# Fitting a helical minibinder to a cold-shock protein

A lone tryptophan lies among the strands of this target, a cold-shock DNA-binding protein from Hyphomicrobiales. Together with nearby phenylalanines it forms an aromatic surface, bordered by polar and charged residues.

Target sequence: MNFFCVTITRNVRVCALEKNMTTGTVKWFNGQKGFGFIQPDDGGNDVFVHVSAVERAGLAGLAEGQKVNFELKTDKMRGKVSAENLSLA

Starting minibinder, 80 residues: DEEDDDDEMFRKMLEILDKMLRKVEGGEADRDELEQMRSNVDNIRDAAEENAGAGSPLAEEVLSKAELLEEKIDEAMEKS

Modelled complex:
Amino acid sequence: MNFFCVTITRNVRVCALEKNMTTGTVKWFNGQKGFGFIQPDDGGNDVFVHVSAVERAGLAGLAEGQKVNFELKTDKMRGKVSAENLSLA
Amino acid sequence: DEEDDDDEMFRKMLEILDKMLRKVEGGEADRDELEQMRSNVDNIRDAAEENAGAGSPLAEEVLSKAELLEEKIDEAMEKS
């Protein structure tokens, strides 16, 4: 959450929250290796996704070409960025 | 069998590394993007080391390119 929402409507709040959410296309995923990469639709850098994030979303795995919603999460202790809060788009 | 899966994985990693390298050399990445790229390189390096079989040329290529890219990213961040 970058800042509190303006007082216009709840729809504006949802839009502000969605600016932290990104839609992307699964570039590659292998559940046995335990990771994959998602290509963001906005043309940003490919994003690492760990199998644990896929499992937390209730998904058995990801398929190449699958559209997904996700958030970027930074682990400041390691400086690593990964996809979290996955859902099928 | 398993070698074919590993080769496909390494080829995808090389593709991702090449894309990032082009962005860094082209001056197209800002600092936030460079930090994300550094994270991607670390993740790719860890995965390649964990999955490298003895004498895998693709794994060695991934690791070598990851080292090169890491150096380029660090240089770009220092100049930004």
């Amino acid at each position: 959450m970058n800042f509190f929402c303006v007082t216009i409507t709840r729809n504006v709040r949802v839009c502000a929250l969605e600016k932290n959410m990104t839609t992307g296309t699964v570039k590659w995923f292998n559940g046995q290796k335990g990771f994959g990469f998602i290509q963001p639709d906005d043309g940003g850098n490919d994003v690492f996704v760990h199998v644990s994030a896929v499992e937390r979303a209730g998904l058995a795995g990801l398929a190449e070409g699958q559209k997904v919603n996700f958030e970027l999460k930074t682990d400041k202790m390691r400086g690593k960025v990964s996809a979290e809060n996955l859902s099928l788009a | 069998d398993e070698e074919d899966d590993d080769d496909e994985m390494f080829r995808k990693m090389l593709e991702i590394l090449d894309k990032m390298l082009r962005k860094v050399e082209g001056g197209e990445a800002d600092r936030d993007e460079l930090e994300q790229m550094r994270s991607n390189v670390d993740n790719i390096r860890d995965a390649a080391e964990e999955n490298a079989g003895a004498g895998s040329p693709l794994a060695e290529e991934v690791l070598s390119k990851a080292e090169l890219l890491e150096e380029k990213i660090d240089e770009a961040m220092e100049k930004s």

The binder lays its first two helices against this surface, which includes target Trp28, Phe35, Phe37 and Phe48. None of these binders has been made or assayed, and all structures and outcomes are computed predictions. Every edit is to the binder, and each design is built on and compared with the baseline, the best design so far.

## Design 1

Problem: What does Glu15Tyr, in helix 1, do to the interface?

Solution: Predicted binding is unchanged, and the baseline stays. Glutamate only grazes target Lys27, and tyrosine does the same. The ring apparently finds little to rest against at this peripheral position.

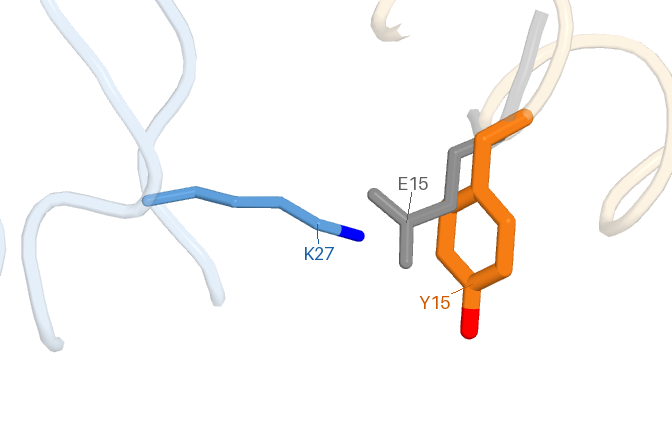
Glu15Tyr beside target Lys27, with the old side chain in gray, the new one in orange and the target residue in blue. Throughout, dashed lines are the polar contacts of just the one model drawn; the text follows the consensus of the predictions, so the two can differ.

## Design 2

Problem: How does the binder respond to Glu15Lys combined with Asn43Pro in helix 2?

Solution: The modelled interaction gets weaker, so neither edit is kept. Lys15 makes no lasting target contact, while Pro43 meets target Phe48 as asparagine did. Binder Glu33 and Met37 both lose target Asn45. Proline lacks the backbone hydrogen that helices rely on and may disturb helix 2, though the charge reversal could also contribute.

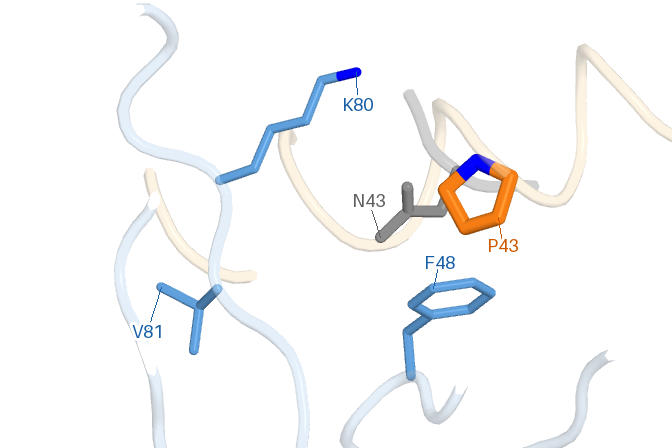
Asn43Pro with target Phe48, Lys80 and Val81.

## Design 3

Problem: What happens when Asp6Tyr and Lys19Tyr replace two charges on helix 1 with rings?

Solution: Predicted binding is reduced, and the baseline stands. Asp6 paired with target Lys33, and Lys19 with target Asp46. Tyr6 now merely leans on that lysine, and Tyr19 scarcely reaches target Gly43. The neutral rings probably cannot repay the lost salt bridges.

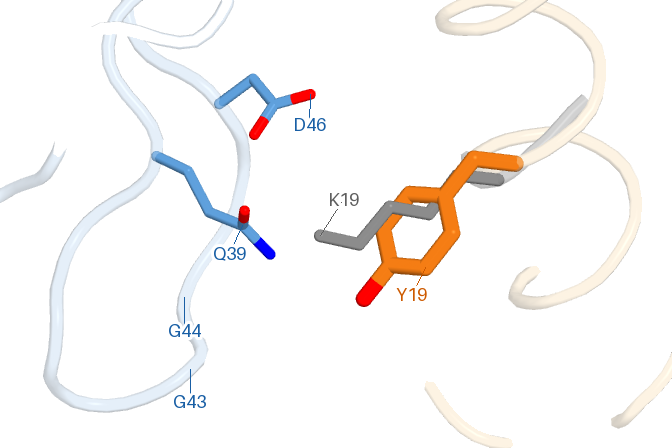
Lys19Tyr near target Gln39, Gly43, Gly44 and Asp46.

## Design 4

Problem: What follows from Met9Leu in helix 1 and Ile44Arg in helix 2?

Solution: Predicted binding is sharply reduced, and both edits are dropped. In the baseline, Met9 lies against target Trp28, Lys33 and Phe35, and Ile44 against target Phe37. The edited binder cannot be placed reliably, so its contacts are unknown. Burying a charge is a plausible cost, as is reshaping position 9.

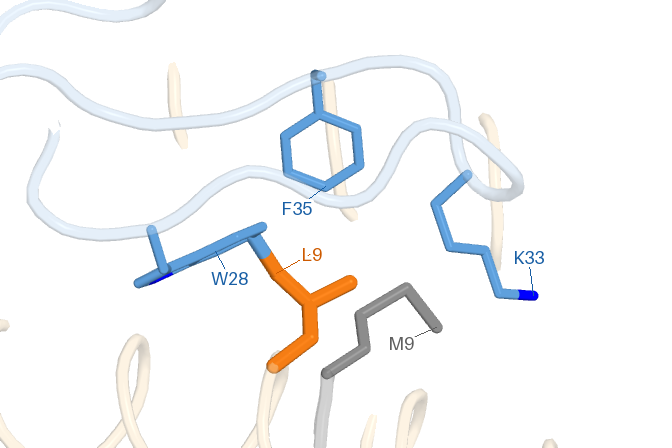
Met9Leu with target Trp28, Lys33 and Phe35.

## Design 5

Problem: Do the conservative edits Ile16Leu in helix 1 and Ser39Thr in helix 2 make a difference?

Solution: They weaken the modelled interaction and are set aside. Leu16 retains target Lys27 and Phe37 and also touches target Asp46. Thr39 still sits against target Lys80 and Val81, but lacks serine's hydrogen bond to that valine's backbone. This loss may matter, although neither edit is tried alone.

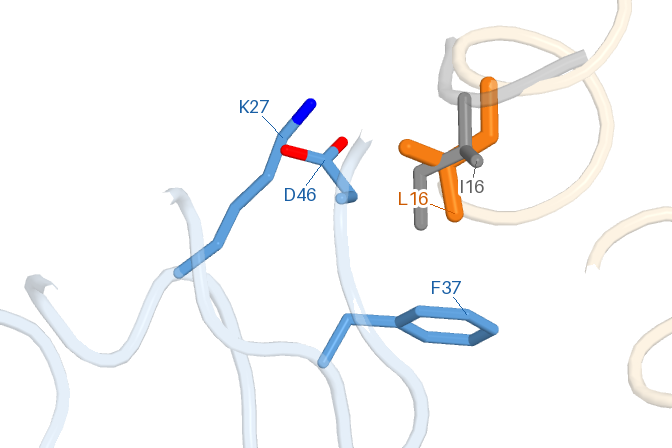
Ile16Leu among target Lys27, Phe37 and Asp46.

## Design 6

Problem: What is the effect of Lys19Arg and Lys23Arg, late in helix 1?

Solution: Predicted binding is unchanged, so the lysines remain. Position 19 still pairs with target Asp46 near the like charge of target Lys27, and position 23 still bonds to the backbone of target Gly43. Either positive side chain seems able to do these jobs.

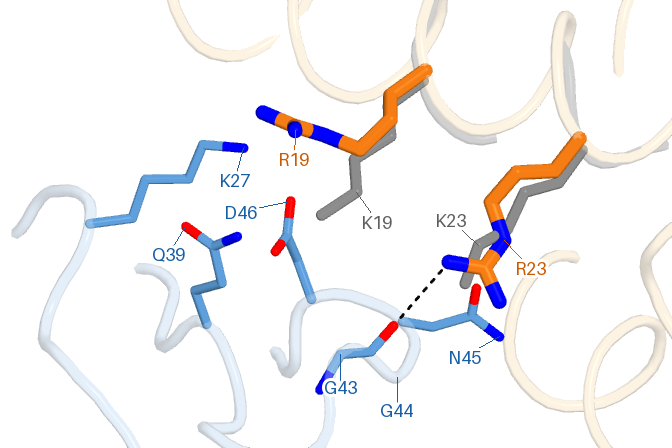
Lys19Arg and Lys23Arg with target Lys27, Gly43 and Asp46.

## Design 7

Problem: How do the neighbouring edits Glu15Leu and Ile16Met fare?

Solution: The modelled interaction is about as strong as before, and the baseline stays. Leu15 gives up a marginal contact with target Lys27. Met16 keeps target Phe37 while exchanging target Lys27 for Trp28 and Asp46, which suggests some freedom in hydrophobic shape here.

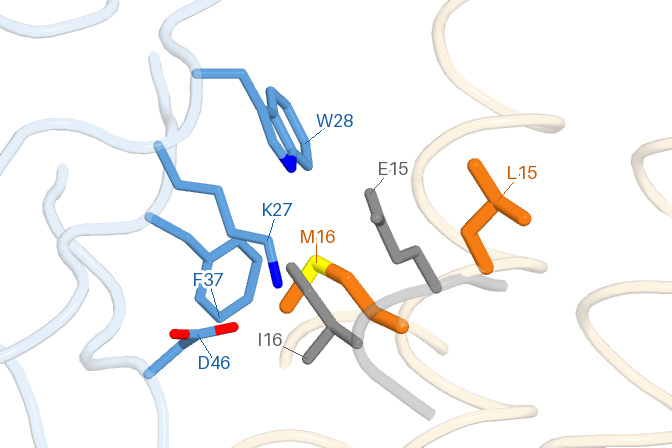
Ile16Met and Glu15Leu with target Lys27, Trp28, Phe37 and Asp46.

## Design 8

Problem: What comes of Lys12Val, in the middle of helix 1?

Solution: Predicted binding is improved, and this design becomes the baseline. Lysine rested on target Trp28, whereas valine fits against both target Trp28 and Lys27. A compact nonpolar group probably suits the indole ring and the hydrocarbon stem of the target lysine, and it removes a positive charge from that lysine's surroundings.

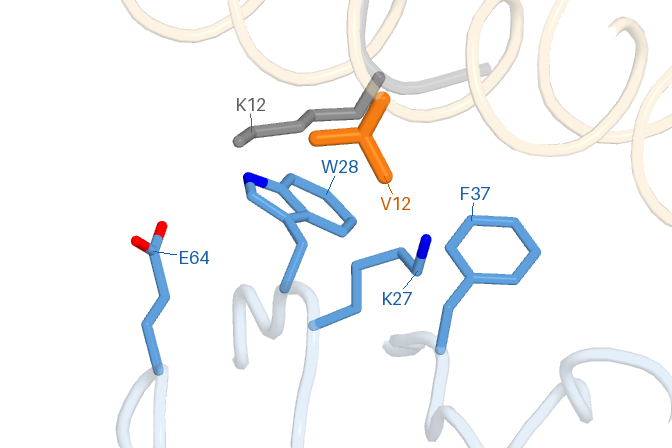
Lys12Val with target Lys27, Trp28, Phe37 and Glu64.

## Design 9

Problem: Where do Glu8Arg in helix 1 and Asn43Ile in helix 2 lead?

Solution: The modelled interaction gets stronger, and both edits are carried forward. Glu8 sat near the like charge of target Glu64; Arg8 forms a salt bridge with it and still touches target Trp28. Ile43 gives up hydrogen bonds to target Lys80 and Val81 but offers target Phe48 a nonpolar partner.

Elsewhere, binder Asp5 gains hydrogen bonds to target Trp28 and Asn30, and binder Asp42 replaces binder Asp46 opposite target Lys80. Charge matching and hydrophobic packing could both contribute.

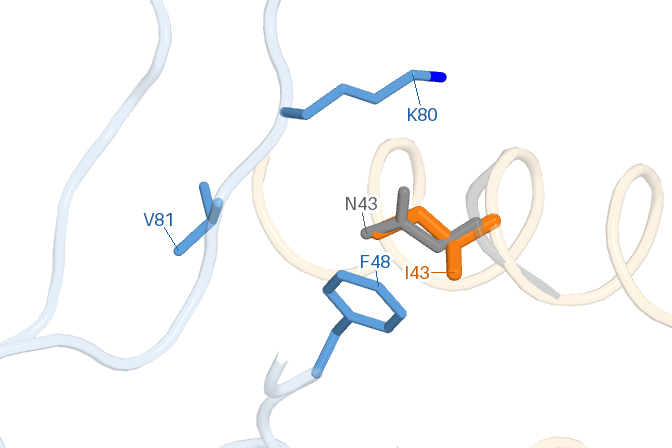
Asn43Ile beside target Phe48, Lys80 and Val81.

## Design 10

Problem: What results from Met9Trp together with Gln36Thr in helix 2?

Solution: The modelled interaction gets much weaker, and the pair is discarded. Trp9 meets the same target residues as methionine, but binder Asp5 and Arg8 lose contacts with target Trp28, perhaps through crowding. Thr36 hardly reaches target Asn45 and Val81, where glutamine made a hydrogen bond and a packing contact, respectively. Either edit could be responsible.

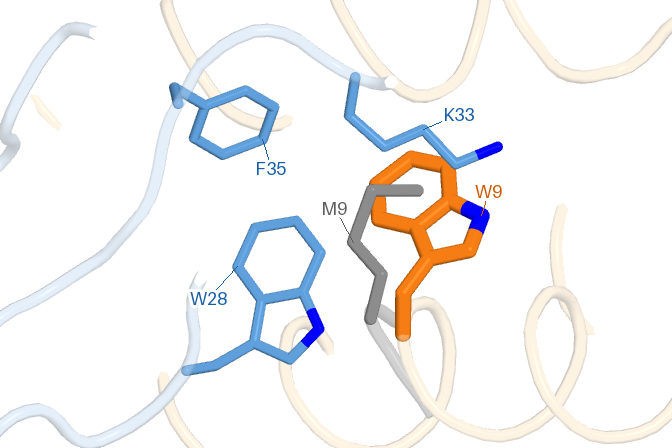
Met9Trp among target Trp28, Lys33 and Phe35.

## Design 11

Problem: What does Lys19Arg do by itself?

Solution: It leaves predicted binding unchanged and is not adopted. Arginine preserves the salt bridge to target Asp46 while coming close to the positive target Lys27, so its larger head seems to offer no net advantage.

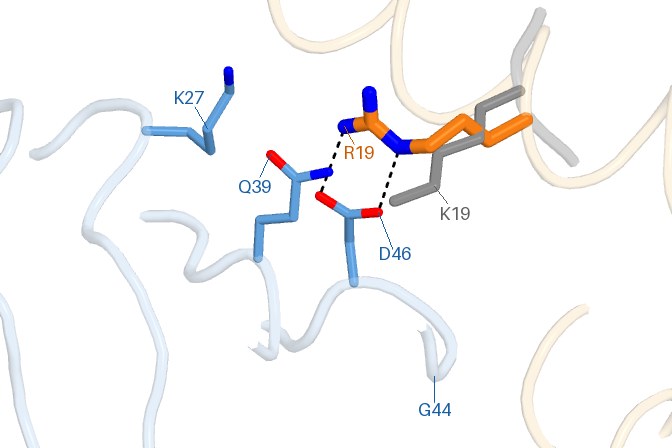
Lys19Arg with target Lys27, Gln39, Gly44 and Asp46.

## Design 12

Problem: How does the binder take Arg8Lys in helix 1 and Met37Leu in helix 2?

Solution: Predicted binding is reduced, so the baseline holds. The edited positions do not explain why: Lys8 keeps target Trp28 and Glu64, and Leu37 keeps target Asn45. Binder Lys23 does lose its bond to target Gly43, and binder Ser39 its packing against target Val81, hinting at a small shift in fit.

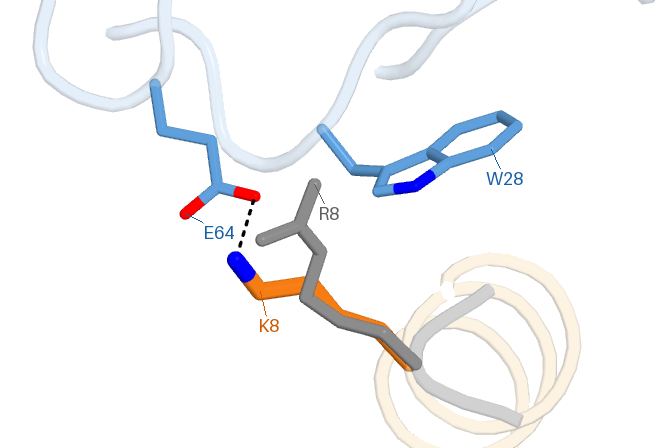
Arg8Lys beside target Trp28 and Glu64.

## Design 13

Problem: What do Glu33Ser and Asn51Asp do at opposite ends of helix 2?

Solution: The modelled interaction holds steady, and the baseline is retained. Ser33 adds a side-chain hydrogen bond to target Asn45 alongside the existing backbone one. Asp51 largely loses target Lys33, which asparagine both bonded to and lay against. A gain and a loss may cancel, or both may be minor.

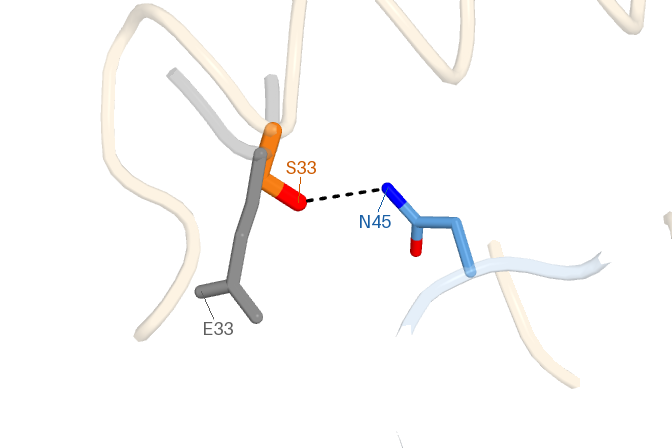
Glu33Ser next to target Asn45.

## Design 14

Problem: What is the outcome of Ile43Val and Ala47Asp, one turn apart on helix 2?

Solution: Predicted binding is greatly reduced, and neither edit survives. Val43 still touches target Phe48, and Asp47 takes alanine's place against target Phe35. A carboxylate pressed against a phenyl ring sheds water without gaining a charged partner, a likely penalty. The smaller valine may add to it, and binder Glu15 also loses its salt bridge to target Lys27.

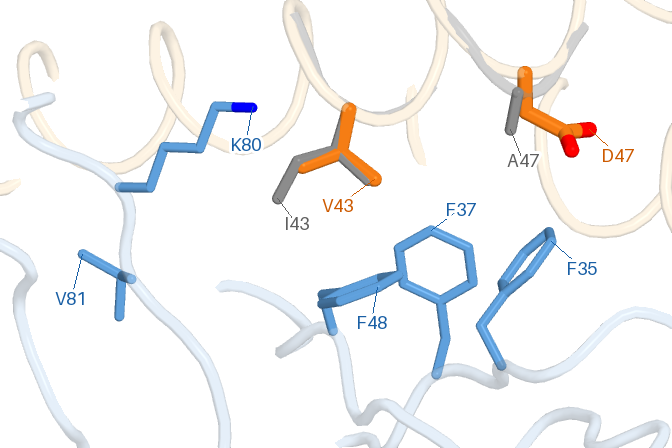
Ile43Val and Ala47Asp with target Phe35, Phe37 and Phe48.

## Design 15

Problem: What happens when Glu33Ser is paired with Gln36His?

Solution: Predicted binding is improved, and both edits enter the baseline. Ser33 again adds a hydrogen bond to target Asn45. Glutamine bonded to that same asparagine; His36 instead lies against it, keeps target Val81, and hydrogen-bonds to the backbone of target Asp46. A flat, polar ring may suit this loop by combining packing with bonding, though the two edits could work together.

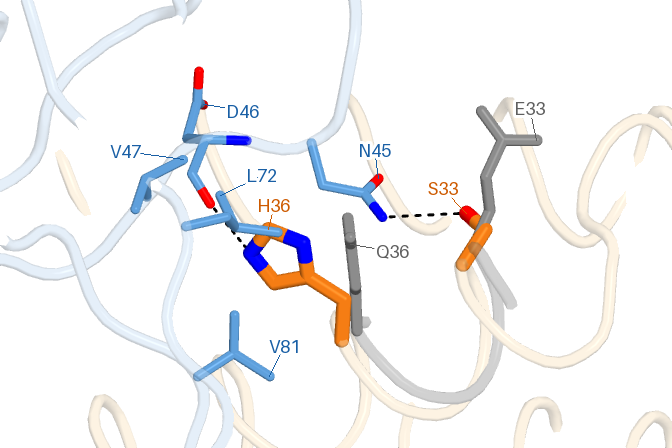
Gln36His and Glu33Ser with target Asn45, Asp46 and Val81.

## Design 16

Problem: How do Lys19Arg and Lys23Arg behave on this baseline?

Solution: Predicted binding is again unchanged, and the lysines stay. Arg19 keeps target Asp46 and reaches target Gln39, but loses a backbone bond to target Gly44 and approaches target Lys27. Arg23 adds target Gly44 to its existing partners, target Gly43 and Asn45. Extra polar contacts may be worth little where water competes for them.

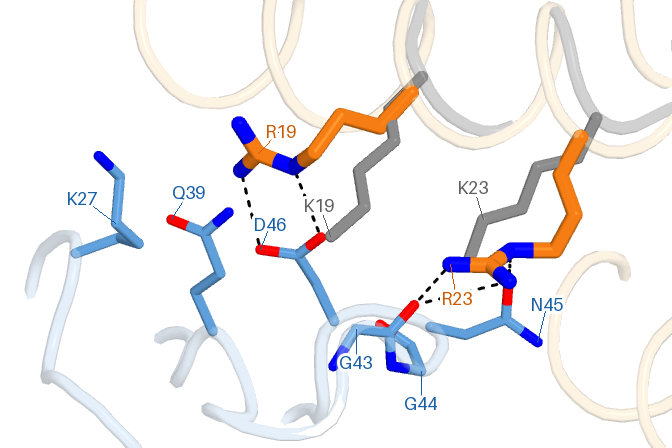
Lys19Arg and Lys23Arg near target Lys27, Gln39 and Gly43 through Asp46.

## Design 17

Problem: What does Lys23Arg do in combination with His36Gln?

Solution: The modelled interaction gets weaker, so the baseline is kept. Arg23 retains lysine's hydrogen bonds and adds contact with target Gly44. Gln36 bonds to target Asn45, but loses histidine's packing there and its bond to the backbone of target Asp46. Since Lys23Arg is tolerated alongside Lys19Arg, removing histidine is the likelier cause.

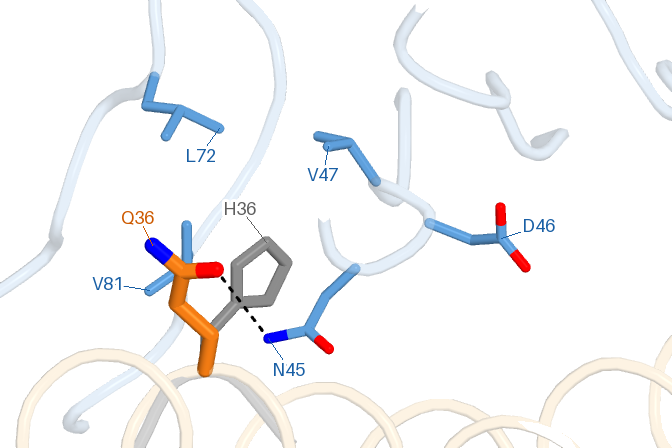
His36Gln with target Asn45, Asp46 and Val81.

## Design 18

Problem: What follows from Asp6Ser and Lys19Arg?

Solution: The modelled interaction stays level, and neither edit is taken up. Ser6 turns the salt bridge with target Lys33 into a hydrogen bond, while Arg19 keeps target Asp46 and loses target Gly44. A small polar residue appears sufficient at position 6.

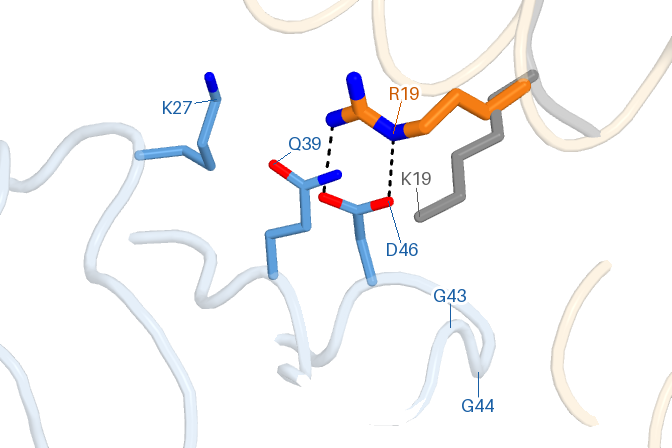
Lys19Arg near target Lys27, Gly44 and Asp46.

## Design 19

Problem: What is the effect of Met9Ile alone?

Solution: Predicted binding is reduced, and methionine stays. Isoleucine touches target Trp28 and Phe35 but no longer reaches target Lys33. Binder Glu15 also loses its salt bridge to target Lys27, and binder Lys19 its bond to target Gly44. Methionine's slender, flexible chain probably fits here better than branched or bulky groups, consistent with the leucine and tryptophan designs.

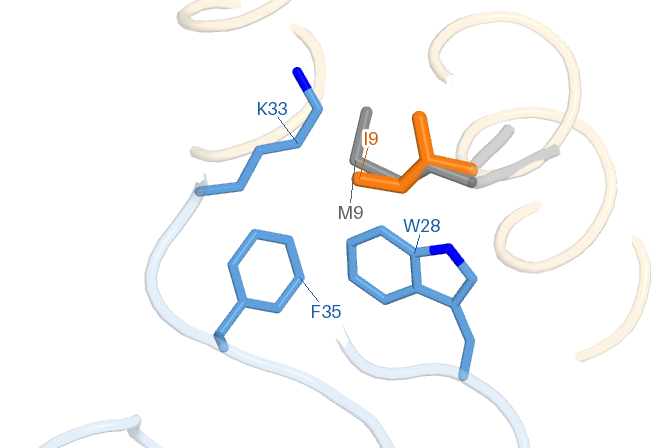
Met9Ile with target Trp28, Lys33 and Phe35.

## The final design

Design 15 is the best overall, with predicted binding greatly improved over the start. It carries Glu8Arg, Lys12Val, Glu33Ser, Gln36His and Asn43Ile.

Final sequence: DEEDDDDRMFRVMLEILDKMLRKVEGGEADRDSLEHMRSNVDIIRDAAEENAGAGSPLAEEVLSKAELLEEKIDEAMEKS

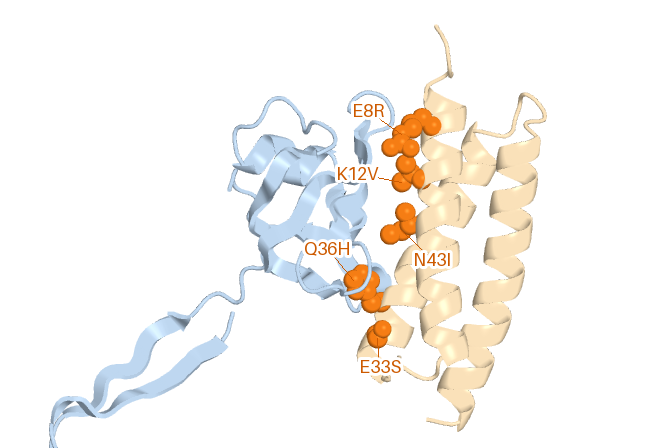
The whole final complex, with the target in pale blue, the binder in pale orange and side chains that differ from the start as orange spheres.

## What this target wants from a binder

The predictions favor nonpolar side chains over the aromatic surface: binder Met9 and Val12 at target Trp28, binder Met13 and Ala47 at target Phe35, binder Ile16 and Ile44 at target Phe37, and binder Ile43 at target Phe48. Single edits support compact valine at 12 and flexible methionine at 9; the other preferences rest on paired edits or contacts alone.

Around that core, the favored designs match charges, setting binder Arg8, Lys19 and Asp42 opposite target Glu64, Asp46 and Lys80, respectively. Binder Ser33, His36 and Ser39 supply hydrogen bonds to target Asn45 and the backbones of target Asp46 and Val81. Binder position 15 accepts varied side chains, and positions 19 and 23 take arginine together without predicted gain.

The predictions argue against charges facing the phenylalanines from binder positions 44 and 47, proline within helix 2, branched or bulky replacements for Met9, and trading the salt bridges at positions 6 and 19 for aromatic rings.